The target is a head decoration protein from Hyphomicrobiales.

Target sequence: MTVLTEKLGPGSCIIQEGDHFYSRDVVVVAAGVGVTYPANTVLGKITASGKYAIYNPANNDGSQTVAAILIYPVTGEDEATVLRRHCQVKAPILNWFSGATDNQKTAGITALAALGIIAR

Starting antibody Fv, numbered sequentially along each chain: VH: EVQLVESGGGLVKPGGSLRLSCAASGFTFSDYAMHWVRQAPGKGLEWVSSIKQDGSVTYYADSVKGRFTISRDNSGNSLFLQMNSLRVEDTAVYYCARAASKSNLMSARFNLANWGQGTLVTVSS VL: QSVLTQTPSASGTPGQRVTISCSGSRSNIGLSSVYWFQQFPGAAPQLLIYRNDERASGVPARFSGSKSDTSASLAISGLRSEDEAHYYCAAVDFARQYLVFGGGTKVTVL

Folding the sequences together gives this model.
């Protein structure tokens, strides 16, 4: 199968969320110079800075724990809207860290449930 | 002294094209995000487009996306707006604006402290 | 059809206090900072207030801004004839990812 991959649009993973953007917050996302996080990237929170970066369970700076899902693409560092709570999202189109296994994705989905973010 | 001077406005038929320019002086142009904001005659303000300091990221209002292209020449201290497939509703005074600070965080880059005097674009048959 | 809703006009006599309201939603005023712009006839807009209540350089102290929940206000105390202008509120809208404006309020000094 030849796959032509297009970046998914903002909010494309959202099935249901609270009224009036209740599920969303604005946070500082730090993707890195010249690096772009696409929409639907699963994020963790870096404890020292309070900034959000791509979730990776192998990290030890706080971003090893899921914290949010990115709604709009971010290049470098910017303020960005994230899903932080109480919503349903489409699990198959979430963007995970490079090299994530199916078991790691399942574990991440379970951890998102603790935030009230139900991936199905 | 910050100065922004727009040019390139004029009369054009629907479907036509124009290229607006904004000449900047009195500050280090490459340090600041730049913006286009428009105002239809007798109407309010509408943000049109923005570009980050190095030109790497551009933003567009839904009403102009796919038709307008923002660009900058940092060595020539100039901001541009290429407007294609123009419509009657694009008729407005177009302002060039600069952010108040060098920060590119969203809350800071829309802090529009400096504006040019505008250039009129009229789209009519 | 402006995203933010402003009262269309306000008036007062010299020395009075005039208040301009601006109403939005969580996606804009609720999640972000409010800006106010002053525009005299035939002139470009000028930044008046940023970060909800901070005056831009050179703006007199009689101009003050405030924000509560998804609404914002601009107050002009000690109204002067040179304050006759259009006033626009603005905020970043995080659903749209860009700056949105109110429809403007014409302040008339009687």
């Amino acid at each position: 199968m030849t796959v032509l991959t297009e970046k998914l649009g903002p909010g494309s993973c959202i099935i249901q969320e609270g009224d009036h953007f209740y599920s969303r917050d604005v946070v500082v996302v730090a993707a890195g110079v010249g690096v772009t996080y696409p929409a639907n990237t699963v994020l963790g929170k870096i404890t020292a800075s309070g900034k959000y970066a791509i979730y990776n369970p192998a990290n030890n700076d706080g971003s090893q724990t899921v914290a949010a899902i990115l709604i709009y693409p971010v290049t470098g560092e910017d303020e960005a809207t994230v899903l932080r709570r109480h919503c349903q999202v489409k699990a198959p189109i979430l963007n995970w860290f490079s090299g994530a296994t199916d078991n790691q994705k399942t574990a991440g989905i379970t951890a998102l449930a603790a935030l009230g973010i139900i991936a199905r | 002294e910050v100065q922004l001077v727009e040019s390139g406005g004029g009369l054009v038929k629907p479907g036509g094209s124009l290229r607006l320019s904004c000449a900047a002086s009195g500050f280090t142009f490459s340090d600041y995000a730049m913006h286009w904001v428009r105002q239809a005659p007798g109407k309010g303000l509408e943000w049109v487009s923005s570009i980050k300091q190095d030109g790497s990221v551009t933003y567009y209002a839904d009403s102009v996306k796919g038709r307008f292209t923002i660009s900058r020449d940092n060595s020539g201290n100039s901001l541009f707006l290429q407007m294609n497939s123009l419509r009657v509703e694009d008729t407005a005074v177009y302002y060039c604006a600069r952010a108040a600070s060098k920060s590119n965080l969203m809350s800071a880059r829309f802090n529009l402290a400096n504006w040019g005097q505008g250039t009129l674009v009229t789209v009519s048959s | 059809q402006s995203v933010l809703t402003q009262t269309p006009s306000a008036s007062g006599t010299p020395g009075q206090r005039v208040t301009i309201s601006c109403s939005g939603s969580r996606s804009n005023i609720g999640l972000s900072s409010v800006y106010w712009f002053q525009q005299f006839p035939g002139a470009a807009p000028q930044l008046l207030i940023y970060r909800n209540d901070e005056r831009a350089s050179g703006v007199p102290a009689r101009f003050s801004g405030s924000k509560s929940d998804t609404s914002a206000s601009l107050a002009i105390s000690g109204l002067r004839s040179e304050d006759e202008a259009h006033y626009y509120c603005a905020a970043v809208d995080f659903a749209r990812q860009y700056l949105v404006f109110g429809g403007g309020t014409k302040v008339t000094v009687l």

Every structure and binding outcome here is computed, not measured.

Trial 1. What do heavy S107A, light L31I and light F94N together do to binding?

Prediction: Decline, and a steep one. In the baseline, the best design so far, heavy Ser107 in CDR-H3 hydrogen-bonds to target Glu79, while light Leu31 (CDR-L1) and Phe94 (CDR-L3) rest against target Val26. The variant has no reliable docked structure. Losing a hydroxyl and an aromatic ring may both matter, but the mutations cannot be judged separately.

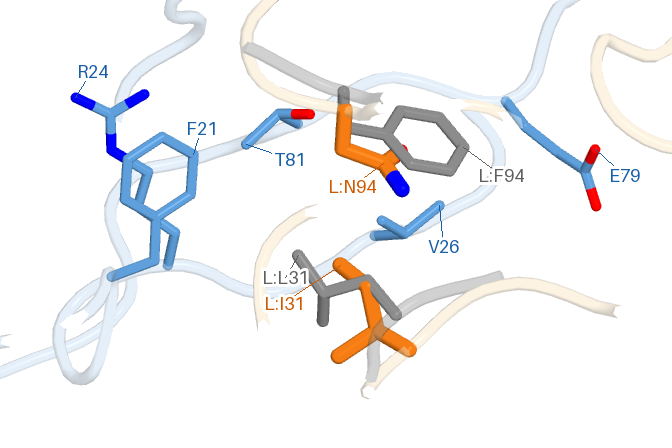
Light F94N and L31I on the earlier pose near target Phe21, Val26 and Glu79, with old side chains gray, new ones orange and target residues blue. These views use one predicted model apiece and draw its polar contacts as dashes; the discussion ignores those that don't recur across predictions.

Trial 2. Is binding impaired by heavy K52N, heavy M106E and light S27P?

Prediction: Yes, severely, with no dependable pose. Heavy Lys52 (CDR-H2) loses the charge that pairs with target Asp78. Heavy Met106, backbone-bonded to target Asp78 and Glu79, becomes an acid beside two acids. Proline may constrain CDR-L1 where light Ser27 touches target Phe21. Any of these could contribute.

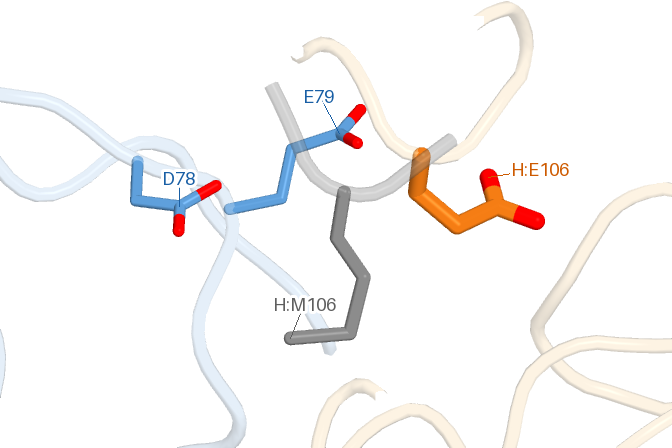
Heavy M106E on the earlier pose, with target Asp78 and Glu79.

Trial 3. Does light S27A leave binding better or worse than the baseline?

Prediction: Worse. Light Ser27 lies against target Phe21, and the alanine variant cannot be placed with confidence. Only a hydroxyl is removed, so polarity may matter here, though the original contact does not show why.

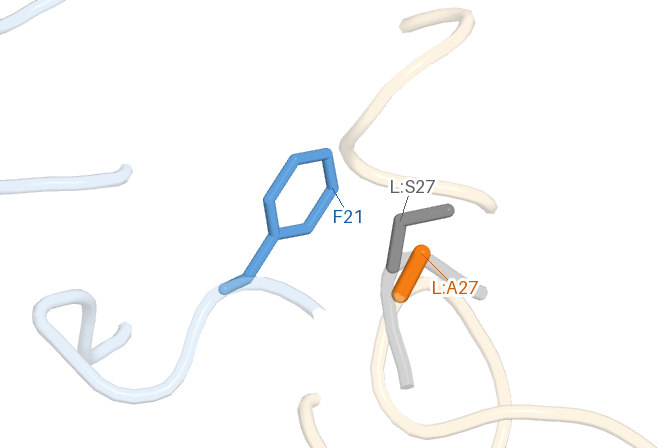
Light S27A beside target Phe21.

Trial 4. How is binding affected by heavy Y59N, heavy R109K and light S27V?

Prediction: Very negatively. In the baseline, heavy Tyr59 (CDR-H2) grazes target Asp78, heavy Arg109 (CDR-H3) forms a salt bridge with it, and light Ser27 meets target Phe21. Lysine keeps the charge but has less reach than arginine, and valine is nonpolar. No trustworthy pose emerges, and the cause stays unresolved.

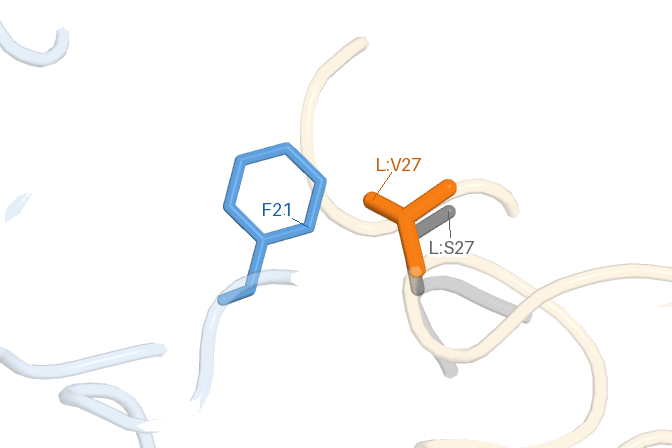
Light S27V beside target Phe21.

Trial 5. Is the effect of light A95G on affinity positive, negative or null?

Prediction: Essentially null. This CDR-L3 residue loses its contact with target Phe21 but keeps its backbone hydrogen bond to target Tyr72, suggesting the methyl group adds little. The starting design remains the baseline.

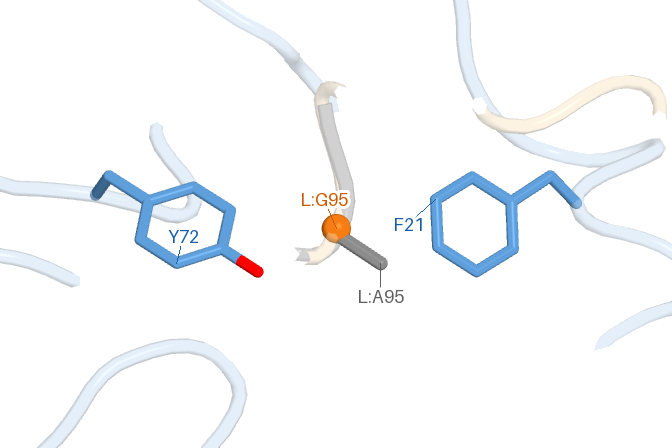
Light A95G with target Phe21 and Tyr72.

Trial 6. What word describes binding after heavy S107R, light L31F and light Q97R?

Prediction: Improvement. Heavy Arg107 keeps the backbone bond to target Glu79 and adds packing and a salt bridge. Light Phe31 spreads across target Phe21, Arg24 and Val26, where leucine reached only Val26. Light Arg97 (CDR-L3) lies against target Tyr72, as glutamine did.

Nearby, light Arg26 gains a hydrogen bond to the target His20 backbone and no longer sits close to target Asp25 or Arg85. Charge pairing and broader packing are both plausible contributors. All three mutations enter the baseline.

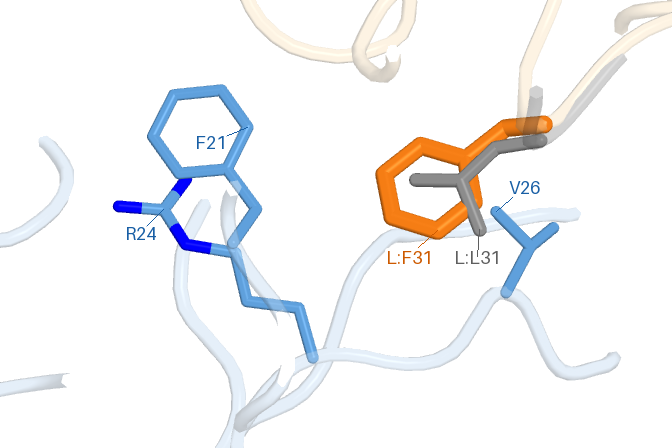
Light L31F with target Phe21, Arg24 and Val26.

Trial 7. Does light R97A impair binding?

Prediction: Yes. Alanine still touches target Tyr72, and heavy Met106 and light Ala95 even gain contacts, so the contacts alone do not explain the decline. Arginine's length or charge may help against this acidic site.

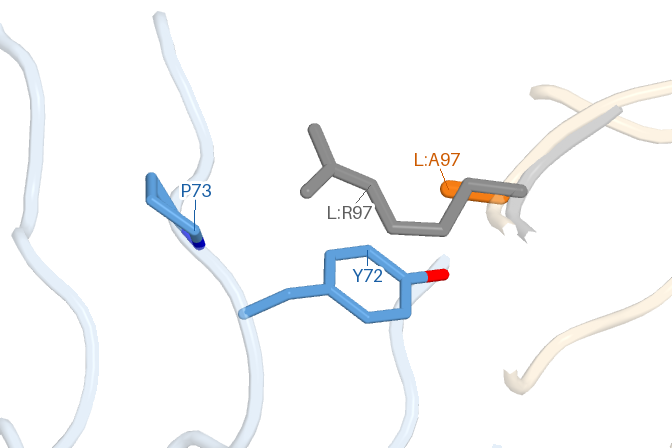
Light R97A with target Tyr72 and Pro73.

Trial 8. Is binding better or worse with light F31Q?

Prediction: Worse. The ring of light Phe31 covers target Phe21, Arg24 and Val26, whereas glutamine only brushes Arg24, Val26 and Thr81. This largely nonpolar patch appears to suit a flat hydrophobic side chain better than a flexible amide.

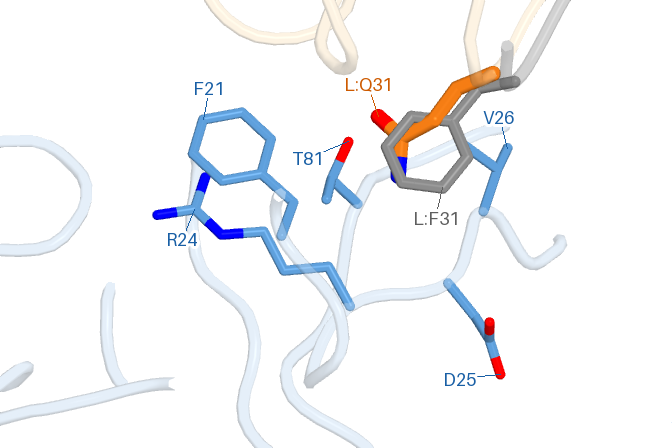
Light F31Q with target Phe21, Arg24, Val26 and Thr81.

Trial 9. How does heavy A100G affect binding?

Prediction: Hardly at all. Neither residue at this CDR-H3 position makes lasting contact with the target. Elsewhere, heavy Met106 gains a backbone hydrogen bond and light Arg26 loses its bond to the target His20 backbone. The baseline keeps alanine.

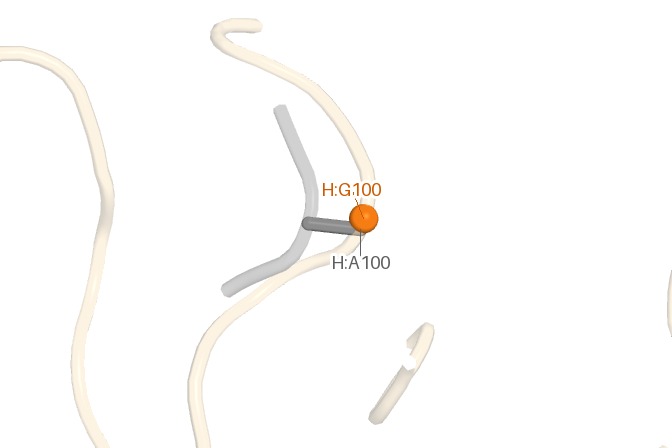
Heavy A100G, with no target residue near enough to draw.

Trial 10. Does heavy L105Q have a positive, negative or null effect on affinity?

Prediction: Strongly negative. Heavy Leu105 in CDR-H3 nestles against target Val28, Glu77, Asp78 and Glu79, all in strands. With glutamine, the complex has no convincing arrangement. Despite the surrounding acids, leucine probably supplies hydrophobic packing against the valine and the acids' carbon atoms.

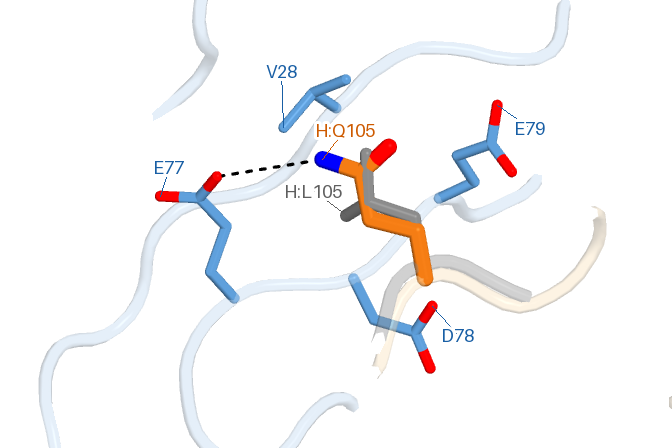
Heavy L105Q with target Val28, Glu77, Asp78 and Glu79.

Trial 11. What does heavy L105E do to binding?

Prediction: Decline, a large one, again without a reliable pose. Glutamate gives up the same leucine packing and may be repelled by the target's acids. Since neutral glutamine also fares badly, lost hydrophobicity is the simpler shared explanation.

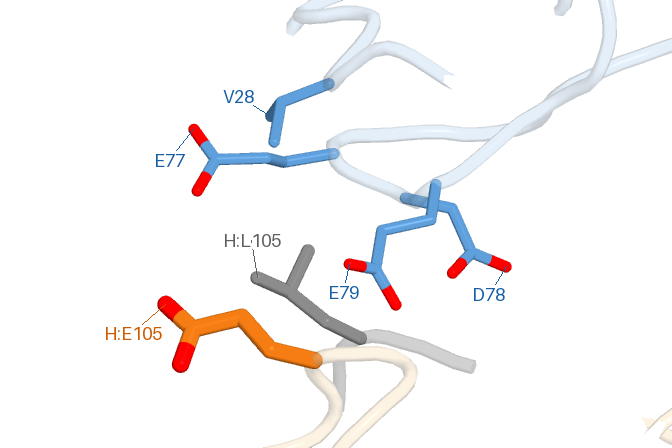
Heavy L105E on the earlier pose, with target Val28, Glu77, Asp78 and Glu79.

Trial 12. Is binding impaired by heavy R107T?

Prediction: No, it is preserved. Threonine retains the backbone bond and packing with target Glu79, replacing the salt bridge with a hydrogen bond. A positive charge thus seems optional when a hydroxyl can engage the acid. Arginine stays in the baseline.

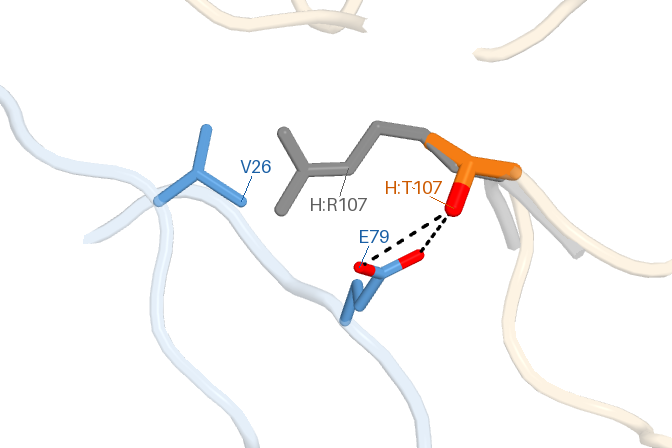
Heavy R107T with target Val26 and Glu79.

Trial 13. Do heavy R107G, light F31W and light F94W leave binding better or worse?

Prediction: Far worse, and the docking becomes uncertain. Glycine removes the side chain that pairs with target Glu79. Light Phe31 and Phe94 both press on target Val26, so two bulkier tryptophans might crowd each other. Neither explanation is tested alone.

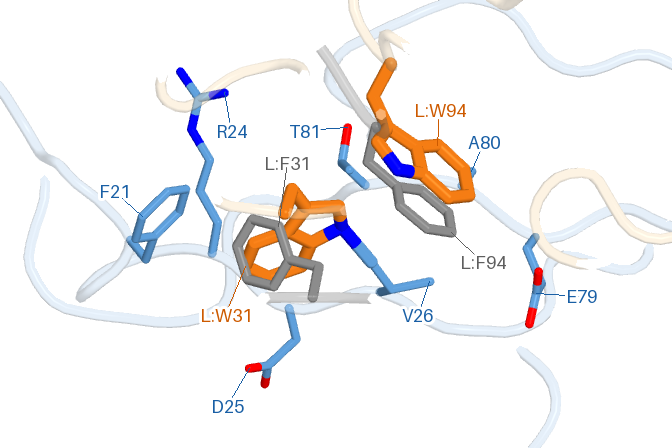
Light F94W and F31W with target Phe21, Arg24, Val26, Glu79 and Thr81.

Trial 14. How is binding affected by heavy M106Y?

Prediction: Very negatively, with no credible pose. Heavy Met106 bonds to target Asp78 through the backbone, which tyrosine could also do in principle. The contacts leave the loss unexplained, although a rigid ring may fit CDR-H3 poorly.

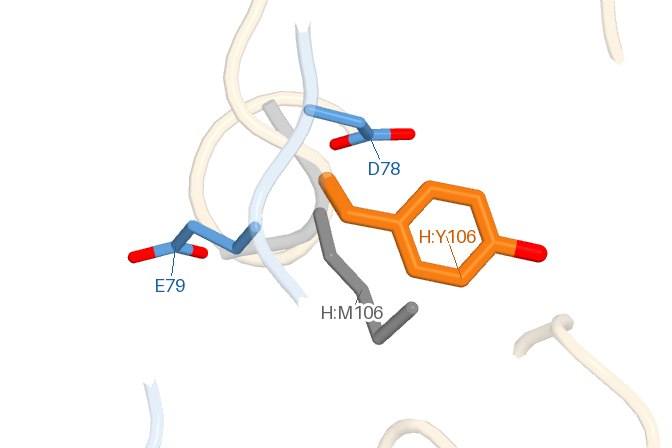
Heavy M106Y with target Asp78 and Glu79.

Trial 15. Is the effect of light R26Y on affinity positive, negative or null?

Prediction: Positive. Tyrosine in CDR-L1 gives up arginine's hydrogen bond to the target His20 backbone but still packs against the helical His20 and Phe21. An uncharged ring may suit these aromatic neighbours.

The interface also shifts: heavy Arg107 reaches target Val26, light Phe94 reaches target Thr81, and light Ala95 replaces light Arg97 against target Tyr72. The mutation joins the baseline.

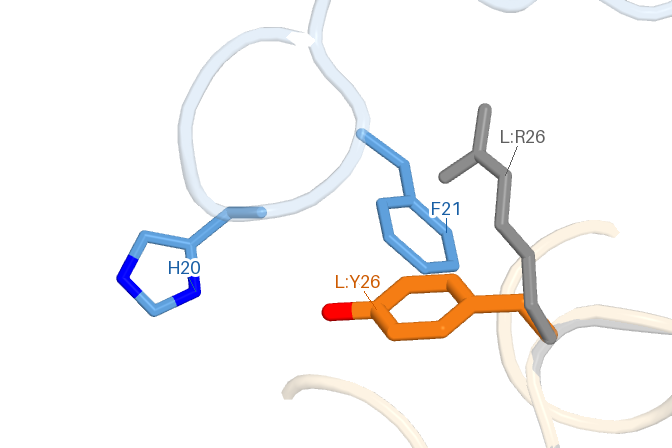
Light R26Y with target His20 and Phe21, the old binder laid onto the new pose.

Trial 16. What word describes binding after light S27D?

Prediction: Improvement. In this baseline, light Ser27 only skims target Tyr72. Aspartate packs against that loop residue, hydrogen-bonds to it and forms a salt bridge with target Arg24, while light Arg97 gains contact with target Val74. A short acid seems well placed between two hydrogen-bond donors, and it is carried forward.

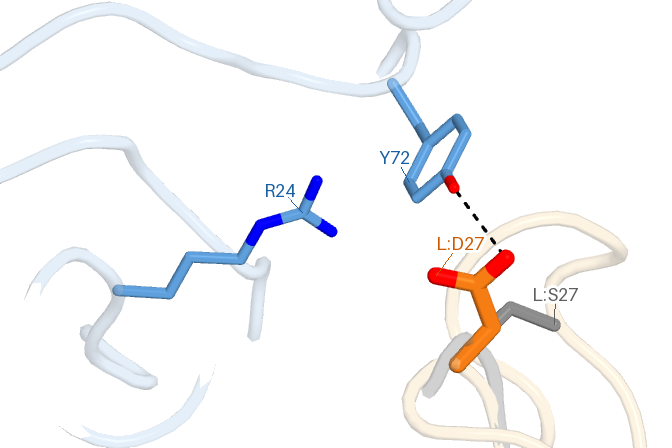
Light S27D with target Arg24 and Tyr72.

Trial 17. Does light E54K impair binding?

Prediction: No, it is about the same. This CDR-L2 position has no persistent target contact with either residue, which probably explains why reversing its charge matters so little. The mutation is not kept.

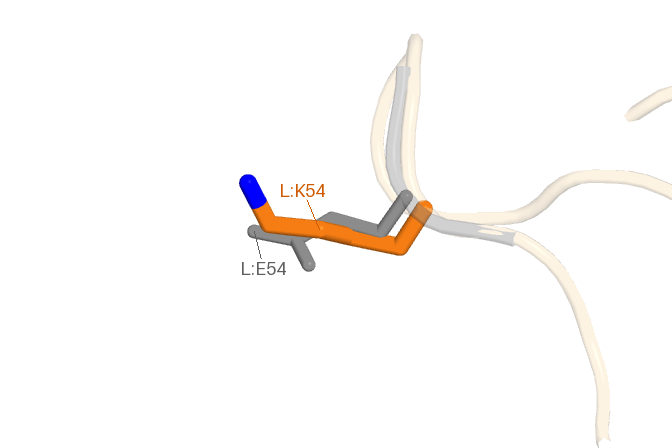
Light E54K, with no target residue near enough to draw.

The best design overall comes from trial 16 and carries heavy S107R with light R26Y, S27D, L31F and Q97R. It is predicted to bind far better than the start, with a confidently modelled interface.

Final sequence: VH: EVQLVESGGGLVKPGGSLRLSCAASGFTFSDYAMHWVRQAPGKGLEWVSSIKQDGSVTYYADSVKGRFTISRDNSGNSLFLQMNSLRVEDTAVYYCARAASKSNLMRARFNLANWGQGTLVTVSS VL: QSVLTQTPSASGTPGQRVTISCSGSYDNIGFSSVYWFQQFPGAAPQLLIYRNDERASGVPARFSGSKSDTSASLAISGLRSEDEAHYYCAAVDFARRYLVFGGGTKVTVL

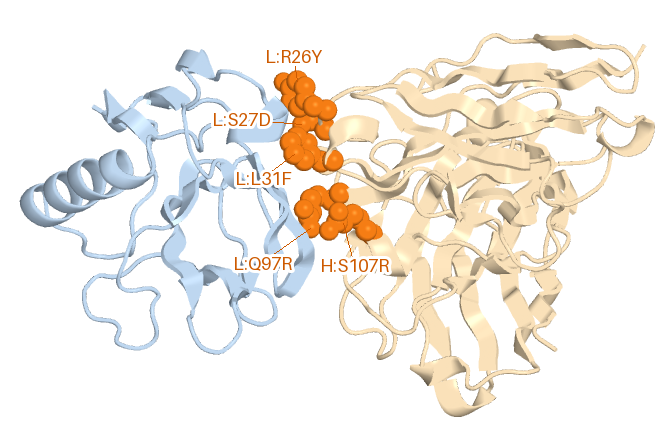
The final complex, with the target pale blue, the binder pale orange and the mutated side chains as orange spheres.

Against the target's acidic strand, the predictions favor hydrophobic leucine at heavy 105, methionine at heavy 106, and arginine or threonine at heavy 107 to engage Glu79. Target Asp78 pairs with heavy Arg109 and, in the final model, light Arg97.

Across the neighbouring surface, they favor aromatic rings: light Tyr26 against target His20, light Phe31 over target Phe21, Arg24 and Val26, and the original light Phe94 beside target Val26 and Thr81. Light 27 does best as aspartate, linking target Arg24 and Tyr72.

The predictions argue against glutamine or glutamate at heavy 105, tyrosine at heavy 106, glutamine at light 31, and alanine at light 27 or 97. Paired tryptophans at light 31 and 94 are suspect, though tried only alongside another mutation. The changes tried at heavy 100 and light 54 and 95 offer no expected gain.